# A nanobody against the ribonuclease VapC

The nanobody covers a largely helical surface of VapC, a bacterial ribonuclease, where hydrophobic side chains lie among charged ones. Structures and binding outcomes alike are predictions from modelling, not measurements.

Target sequence: MIGLDTNVLVRFLVEDDPDQGRAARALFDRLTEADPGFLSREVMIETVWVLERAYRFDRAQISGALSGLLDAAELVIEAGEDIALALERYRKGGPGMADHMIRIAADRAGCDTVYTFDRKAAAQGDMTLLT

Starting nanobody: QVQLVETGGGLVQAGGSLRLSCAASGRFLSLFPMAWFRQAPGTEREFVALIDNIDNTDYADSVKGRFVISRDNDKNMAYLQMNSLKSEDTAIYYCGARLGIVPGGLRGAEEYDYWGQGTQVTVSS

Here is the predicted structure of the unmutated complex.
């Protein structure tokens, strides 16, 4: 099992660099269910941010691409159920992917609330604005 | 490497129907858009239809309402149902695939890196 960094995943998804895109695609083509690639939750969150901010994809495109990765037998995604839930919430709106993941992680830990200074996260991410 | 093979072309009378199939081989193809283009003699490849990674579809104005694109990700297949065929639909039809997502439009032939050999559709009067 091999780990995949954010930049490798981005080159595979976007194909905007001929040499790195070819290398990323060749690596993905070697993955199998018996010898999979690993994507950490950190890589998944960062990939959403990169696709949104650097490449200007909309939330539907980003959610679709990353949800497709969750279905691949050749990939092991850390906290895959939480990632799937976060992607669904992200697609529907509200704060960024990281904030959706923070709220989900807090639920798993049994937190009563999550405090934030971010007005959007408080209004739309089911968090409590700290004043 | 991605391989695409079109089938289902042939000779049909005007007003008839055909269903084109594109068999794709390769990994992770369901993550990416697929399209149909066509080319008549002496012309450039013309956009016909596309389906993106979330099953949104787009059609050229000339085929809208008559053609339906679909895909079966489990079988790595894309389909083009062509109804109410006209003589102007006579062309070689190509299946195209892109191994990447883009934020912009997908109607340009330059957006697709992999092509099949094509299948001839001939509509007689």
């Amino acid at each position: 099992m091999i780990g995949l960094d954010t930049n490798v995943l981005v080159r595979f998804l976007v194909e905007d660099d001929p040499d790195q895109g070819r290398a990323a695609r060749a690596l993905f083509d070697r993955l199998t269910e018996a010898d999979p690639g690993f994507l950490s939750r950190e890589v998944m969150i960062e990939t959403v941010w990169v696709l949104e901010r650097a490449y200007r994809f909309d939330r539907a495109q980003i959610s679709g691409a990353l949800s497709g990765l969750l279905d691949a037998a050749e990939l092991v995604i850390e906290a895959g159920e939480d990632i799937a839930l976060a992607l669904e919430r992200y697609r529907k709106g509200g704060p960024g992917m990281a904030d959706h993941m923070i709220r989900i992680a807090a639920d798993r830990a049994g937190c009563d609330t999550v405090y934030t200074f971010d007005r959007k996260a408080a209004a739309q991410g089911d968090m409590t604005l700290l004043t | 490497q991605v391989q695409l093979v079109e089938t289902g072309g042939g000779l049909v009378q005007a007003g008839g129907s055909l269903r084109l199939s594109c068999a794709a081989s390769g990994r992770f193809l369901s993550l990416f858009p697929m399209a149909w283009f066509r080319q008549a003699p002496g012309t450039e490849r013309e956009f016909v239809a596309l389906i993106d990674n979330i099953d949104n579809t787009d059609y050229a104005d000339s085929v809208k309402g008559r053609f339906v694109i679909s895909r079966d990700n489990d079988k790595n297949m894309a389909y083009l149902q062509m109804n109410s065929l006209k003589s102007e639909d006579t062309a070689i039809y190509y299946c195209g695939a892109r191994l990447g997502i883009v934020p912009g439009g997908l109607r340009g032939a330059e957006e697709y890196d992999y092509w099949g050999q094509g299948t001839q559709v001939t509509v007689s009067s």

Numbering is sequential along each chain, not an antibody scheme. Residues belong to the binder unless marked as the target's.

At the start, CDR1 lies against target F12, L13 and F28, with R27 forming a salt bridge to target E74. CDR2 touches target A60 and G64, and CDR3 reaches target L13, R25, F57 and Q61. Each mutant is built on the running best, initially this design.

1. As a result of S30R and L99H, predicted affinity is neither gained nor lost. In CDR1, R30 only grazes target G68, D71 and A72. In CDR3, H99 keeps the leucine's contact with target R25, and also packs against target F12 and hydrogen-bonds to its backbone. Neither swap is kept.

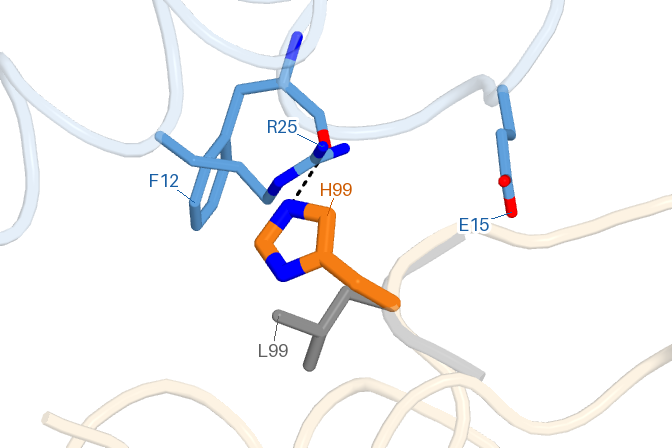
L99H beside target F12, E15 and R25, with the old side chain gray, the new one orange and target residues blue. Only one of the repeated predictions is pictured each time, with dashes for its possible hydrogen bonds; the text counts only contacts that most of the models share.

2. For F28N, F32M, G100L and V102S, the model expects binding to fall sharply, and it finds no reliable pose. F28 and F32 both lay against target F12, so removing their rings may strip the hydrophobic core of the interface, though the CDR3 swaps could also contribute. All are dropped.

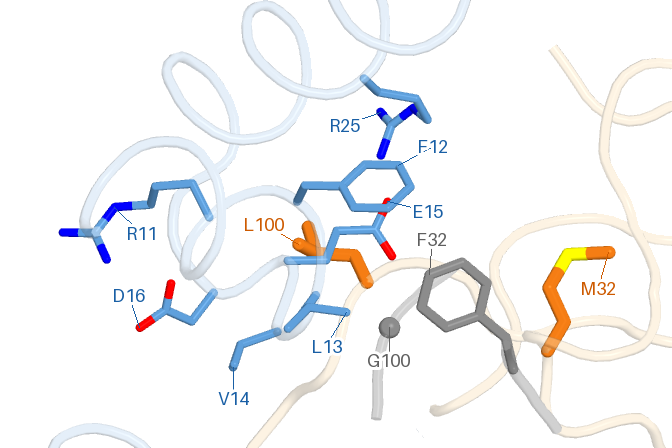
G100L and F32M, laid onto the earlier design's pose, near target F12, L13, E15 and R25.

3. Judged against the running best, the F28L, R98K, L99H and P103F mutant has a looser predicted hold and is discarded. Its placement is uncertain. Leucine may not fill the space F28 occupied among target F12, F28, A72 and L75, but no single swap can be blamed.

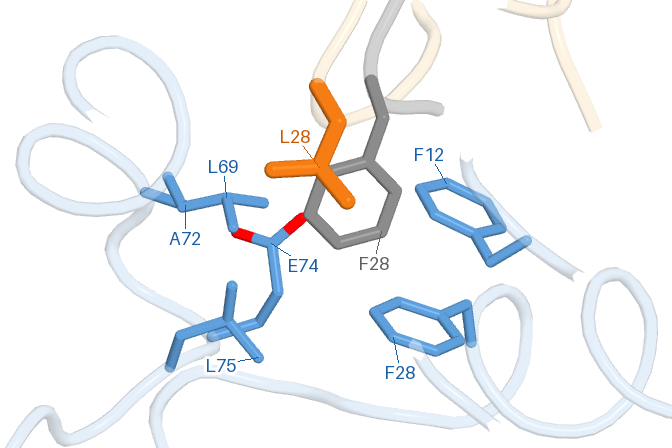
F28L among target F12, F28, A72, E74 and L75.

4. In the I54V and L99H mutant, predicted recognition of the target is intact. The shorter V54 in CDR2 keeps target A60 but loses target G64, while H99 again bonds to the backbone of target F12. The effects may cancel or both be small. The starting design stays.

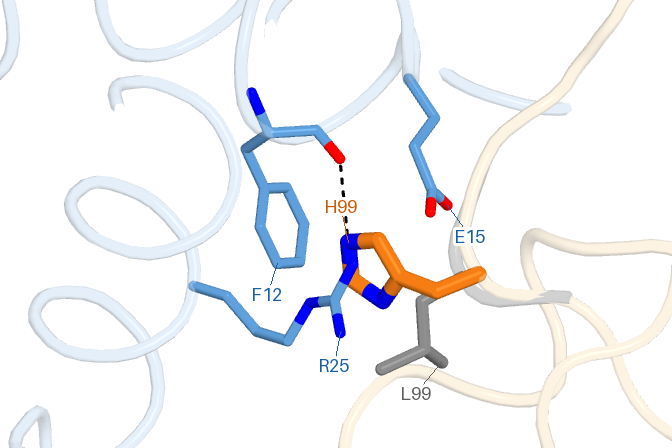
L99H with target F12, E15 and R25.

5. With R27K and L99H, predicted affinity is gained. K27 gives up the salt bridge to target E74 but hydrogen-bonds to the backbone of target D29 as well as target L31. Its amine may suit the carbonyls at this helix end. H99 packs against target F12, E15 and R25. Earlier H99 mutants brought no gain, which hints at lysine or the pairing. This becomes the running best.

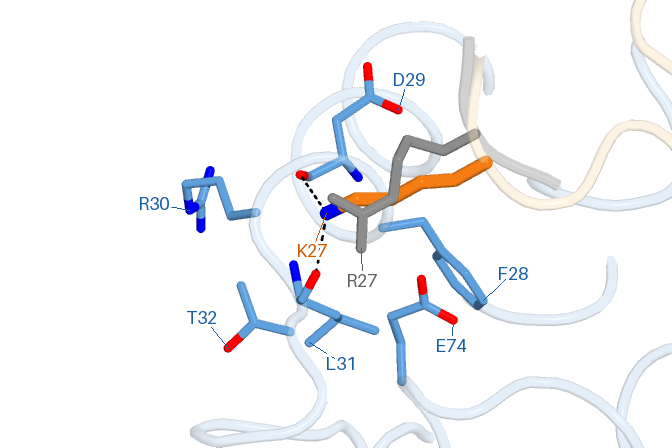
R27K beside target D29, L31 and E74.

6. For N53D and V102I, binding is expected to fall. D53 drifts from target G64 and A65, which asparagine only brushed, and I102 makes a backbone hydrogen bond to target Q61. These contacts do not explain the loss, and both swaps are left behind.

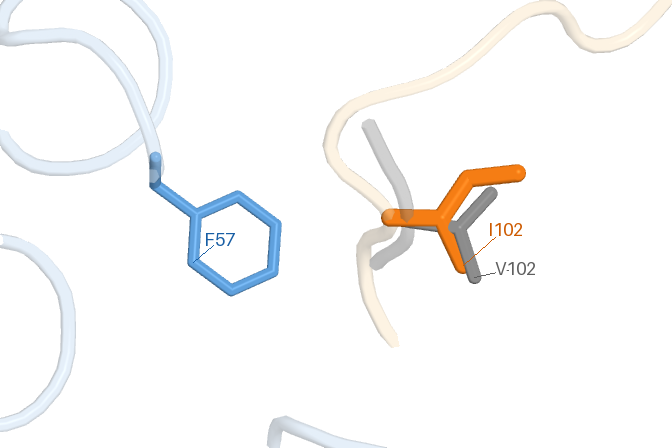
V102I near target F57.

7. Against the running best, the K27R, F28M, G100E and V102G mutant's modelled hold is far looser, with no dependable pose. The ring at position 28 is gone, and E100 puts an acid where glycine lay near target E15. Either could hurt, and nothing is kept.

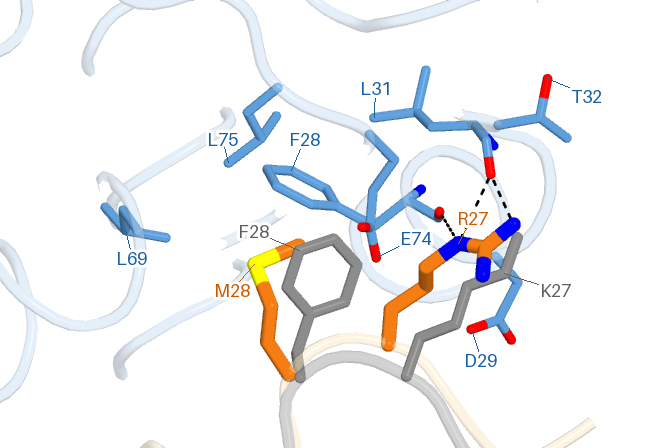
F28M and K27R with target F28, D29, L31, E74 and L75.

8. In the I101L and P103R mutant, predicted recognition is better. L101 keeps the backbone-to-backbone hydrogen bond with target L13 and the packing against target F57, and now reaches target A65, perhaps fitting this hydrophobic patch more closely. R103 retains the proline's contact with target F57 and adds packing and a hydrogen bond at target R56, the bond going to its backbone. Both are carried forward.

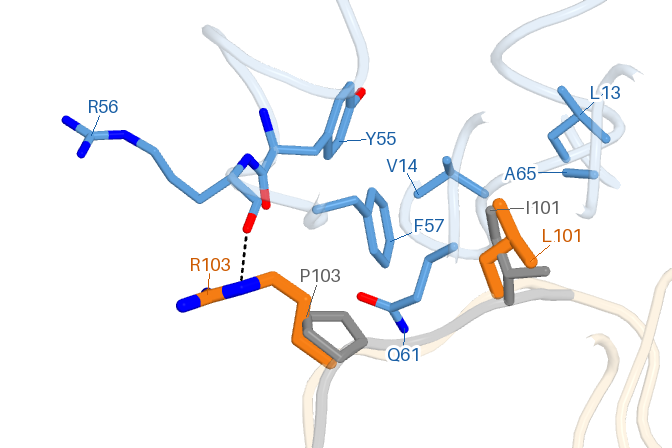
I101L and P103R with target L13, R56, F57 and A65.

9. As a result of L31Y and Y114A, much predicted affinity is lost. Y31 trades target G68 for target L13, and F32 loses both target F12 and L13, suggesting that the bulky tyrosine displaces its neighbour. A114 also gives up a faint contact with target R25. The mutant is dropped.

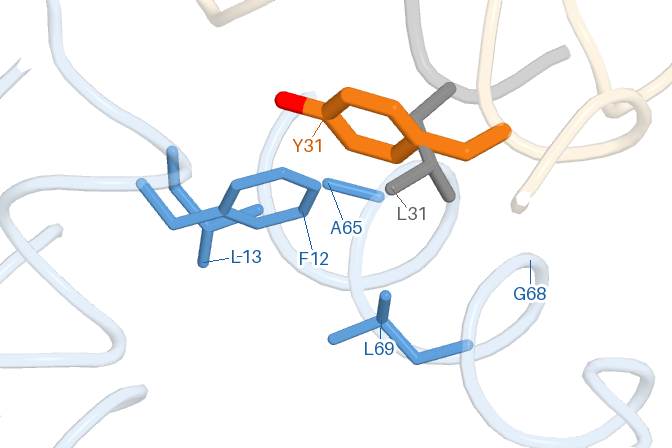
L31Y among target F12, L13, A65 and G68.

10. For S30R, F32W, R98K and V102Y, the model expects binding to rise. R30 packs against target G68 and D71, which serine did not reach, and W32 offers a larger ring to target F12 and L13. K98 makes no lasting contact, Y102 keeps the backbone bond to target Q61, and R103 lets go of target R56. The CDR1 swaps are plausible contributors, but none is isolated. All enter the running best.

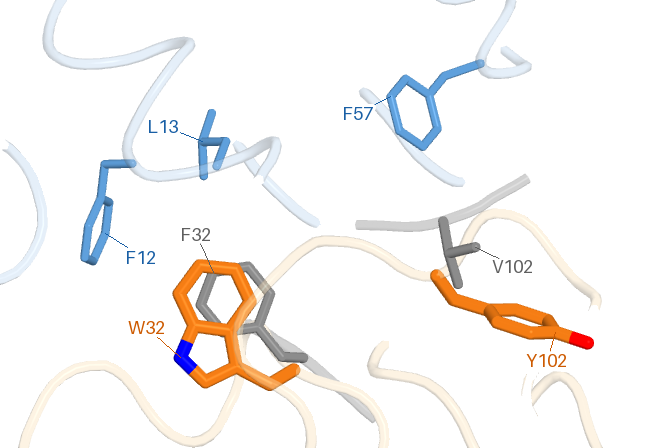
F32W and V102Y with target F12, L13 and F57.

11. The N53S and R103E mutant's predicted hold is far looser than that of the running best. E103 still packs against target F57, but S53 loses its light touch on target G64 and A65, and I54 leaves target A60 and Q61. Weaker CDR2 contact or the charge reversal may be responsible. Neither swap stays.

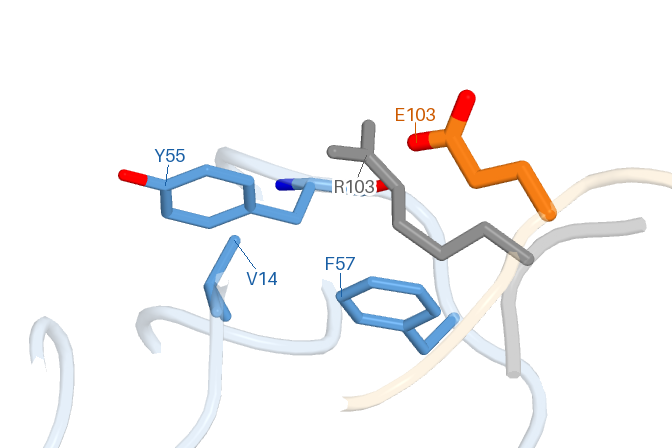
R103E near target V14, Y55 and F57.

12. In the K27R and H99L mutant, modelled recognition is much poorer. R27 regains the salt bridge to target E74, but L99 lacks the histidine's hydrogen bonds to target F12 and E15, and R30 slips off target G68 and D71. This double reversion supports keeping K27 and H99 without separating their effects.

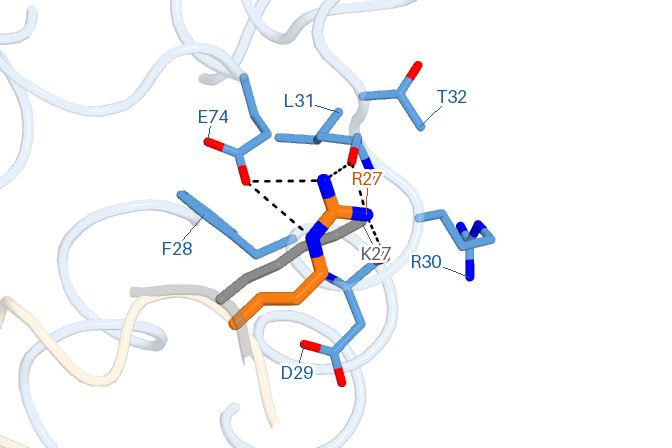
K27R beside target D29, L31 and E74.

13. Through D55G, T57P, E111D and Y114W, predicted affinity is gained. Positions 55, 57 and 111 make no lasting target contact before or after, and W114 loses the tyrosine's hydrogen bond to target R25. Elsewhere, K98 forms a salt bridge with target E15 as H99 loses its bond there, and K27 adds a bond to the backbone of target F28. The benefit may be indirect, through loop shape. All are kept.

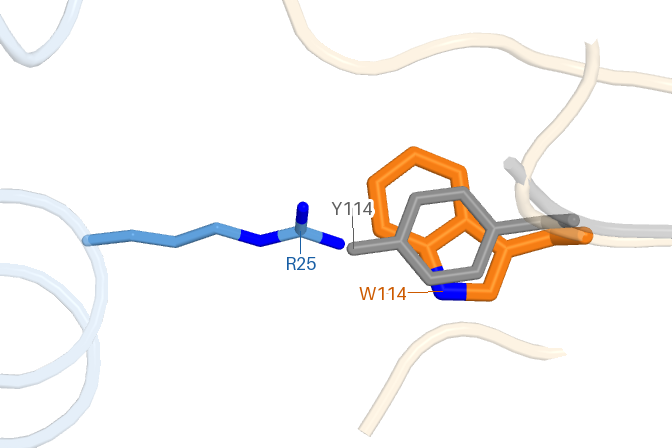
Y114W next to target R25.

14. For K27G and L101S, binding is expected to fall steeply, and no convincing pose emerges. Glycine cannot replace the lysine's hydrogen bonds to the target backbone, and serine offers little to hydrophobic target L13, F57 and A65. Either loss could matter, and the running best stands.

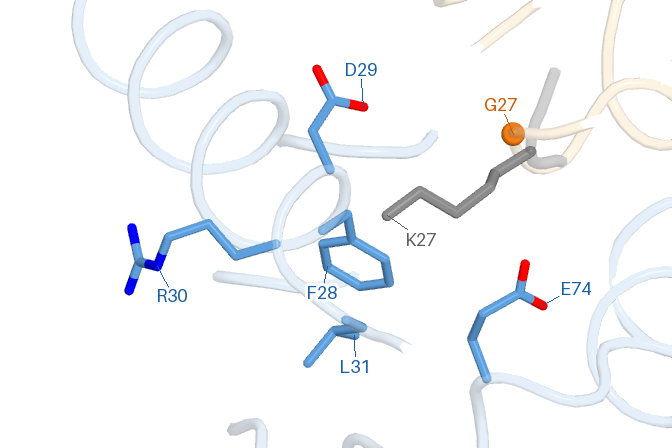
K27G with target F28, D29, L31 and E74.

15. Beside the running best, the R30N, H99Y, G100R and D113E mutant has a far looser computed hold. N30 loses the salt bridge to target D71, Y99 loses target F12 and E15, and R100 brings positive charge close to target R25. A new salt bridge from E113 to target R25 apparently cannot compensate. The mutant is set aside.

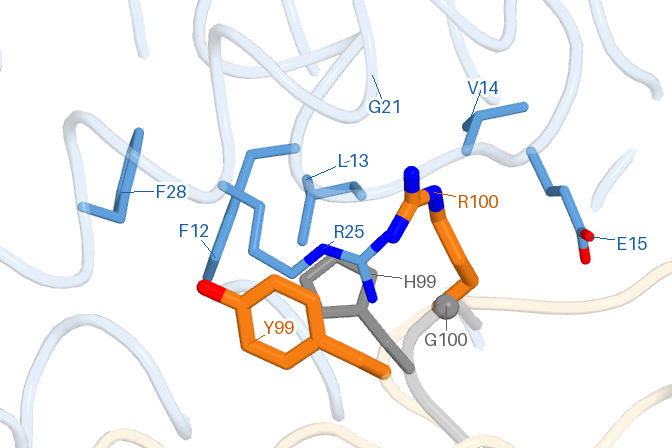
H99Y and G100R with target F12, V14, E15 and R25.

16. In the K27R, R30Y, W32Y and H99R mutant, predicted recognition is much poorer. R27 bridges to target E74, and Y30 trades target D71 for bonds to the backbone of target G68 and L69. Y32 leaves target F12 and L13, while R99 sits near the like-charged target R25. Lost packing and repulsion probably outweigh the new bonds, and nothing is carried forward.

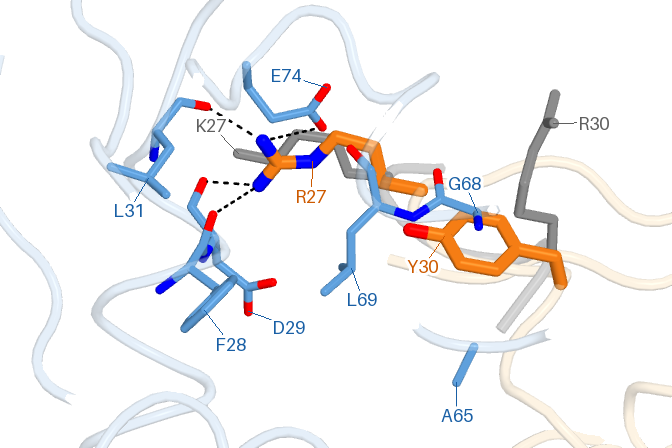
K27R and R30Y with target D29, L31, G68, L69 and E74.

17. With I54P and K98R, a large share of predicted affinity is lost. P54 keeps target A60 but not target Q61, and may distort CDR2. R98 does not reproduce the lysine's salt bridge to target E15. Both swaps are dropped.

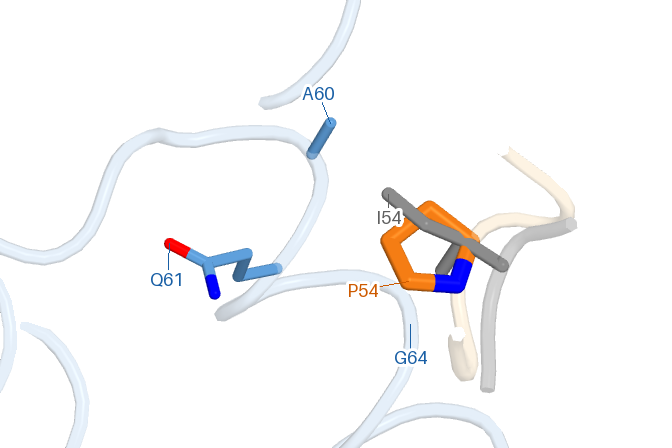
I54P near target A60, Q61 and G64.

18. For K27W, L31G, K98L and L101F, the model expects binding to fall heavily and cannot settle on a pose. The swaps remove the amines that bonded to the target backbone and target E15, take away the side chain lying on target A65 and G68, and may crowd target L13 and F57. None is kept.

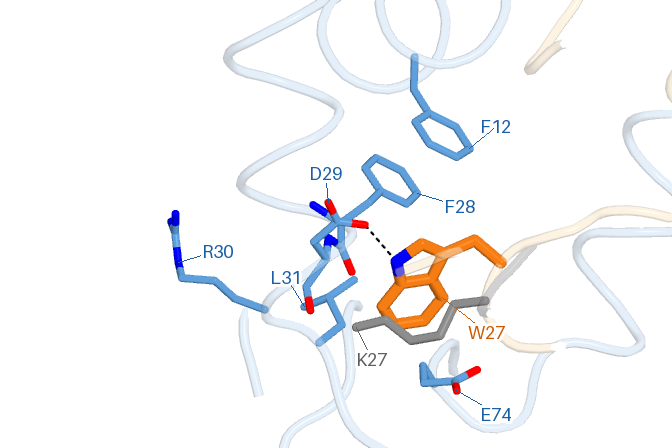
K27W with target F28, D29, L31 and E74.

The best design overall is mutant 13, which accumulates the swaps of mutants 5, 8, 10 and 13. It has a confidently modelled interface and is predicted to bind far better than the start.

Final nanobody: QVQLVETGGGLVQAGGSLRLSCAASGKFLRLWPMAWFRQAPGTEREFVALIDNIGNPDYADSVKGRFVISRDNDKNMAYLQMNSLKSEDTAIYYCGAKHGLYRGGLRGAEDYDWWGQGTQVTVSS

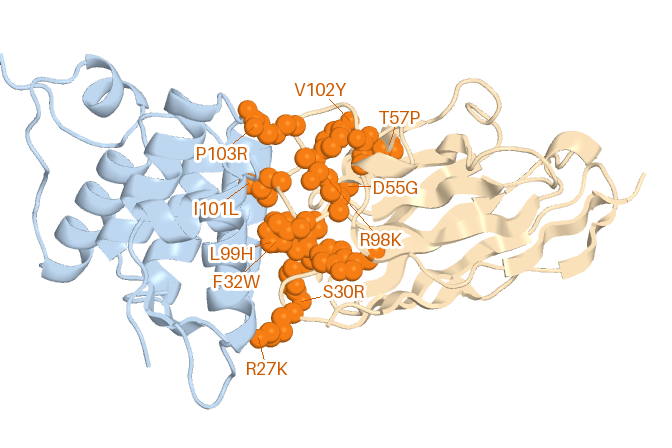
The final complex, with the target pale blue, the binder pale orange and side chains that differ from the start as orange spheres.

The predictions favor a hydrophobic core around target F12 and L13, built from phenylalanine at binder position 28, tryptophan at 32 and leucine at 101, with L31 and I54 lying along the target helix from A60 to G68. Around it they favor lysine at 27 for the backbone of target F28, D29 and L31, arginine at 30 for target D71, lysine at 98 for target E15, histidine at 99 for target F12, and arginine at 103 against target V14 and F57.

They disfavor designs that lose the ring at 28, put tyrosine at 31 or proline at 54, add positive charge beside target R25, or place an acid at 53 or 103. Every mutant that changes G100 also fares much worse. Because swaps always come in groups, these single-position preferences remain inferences.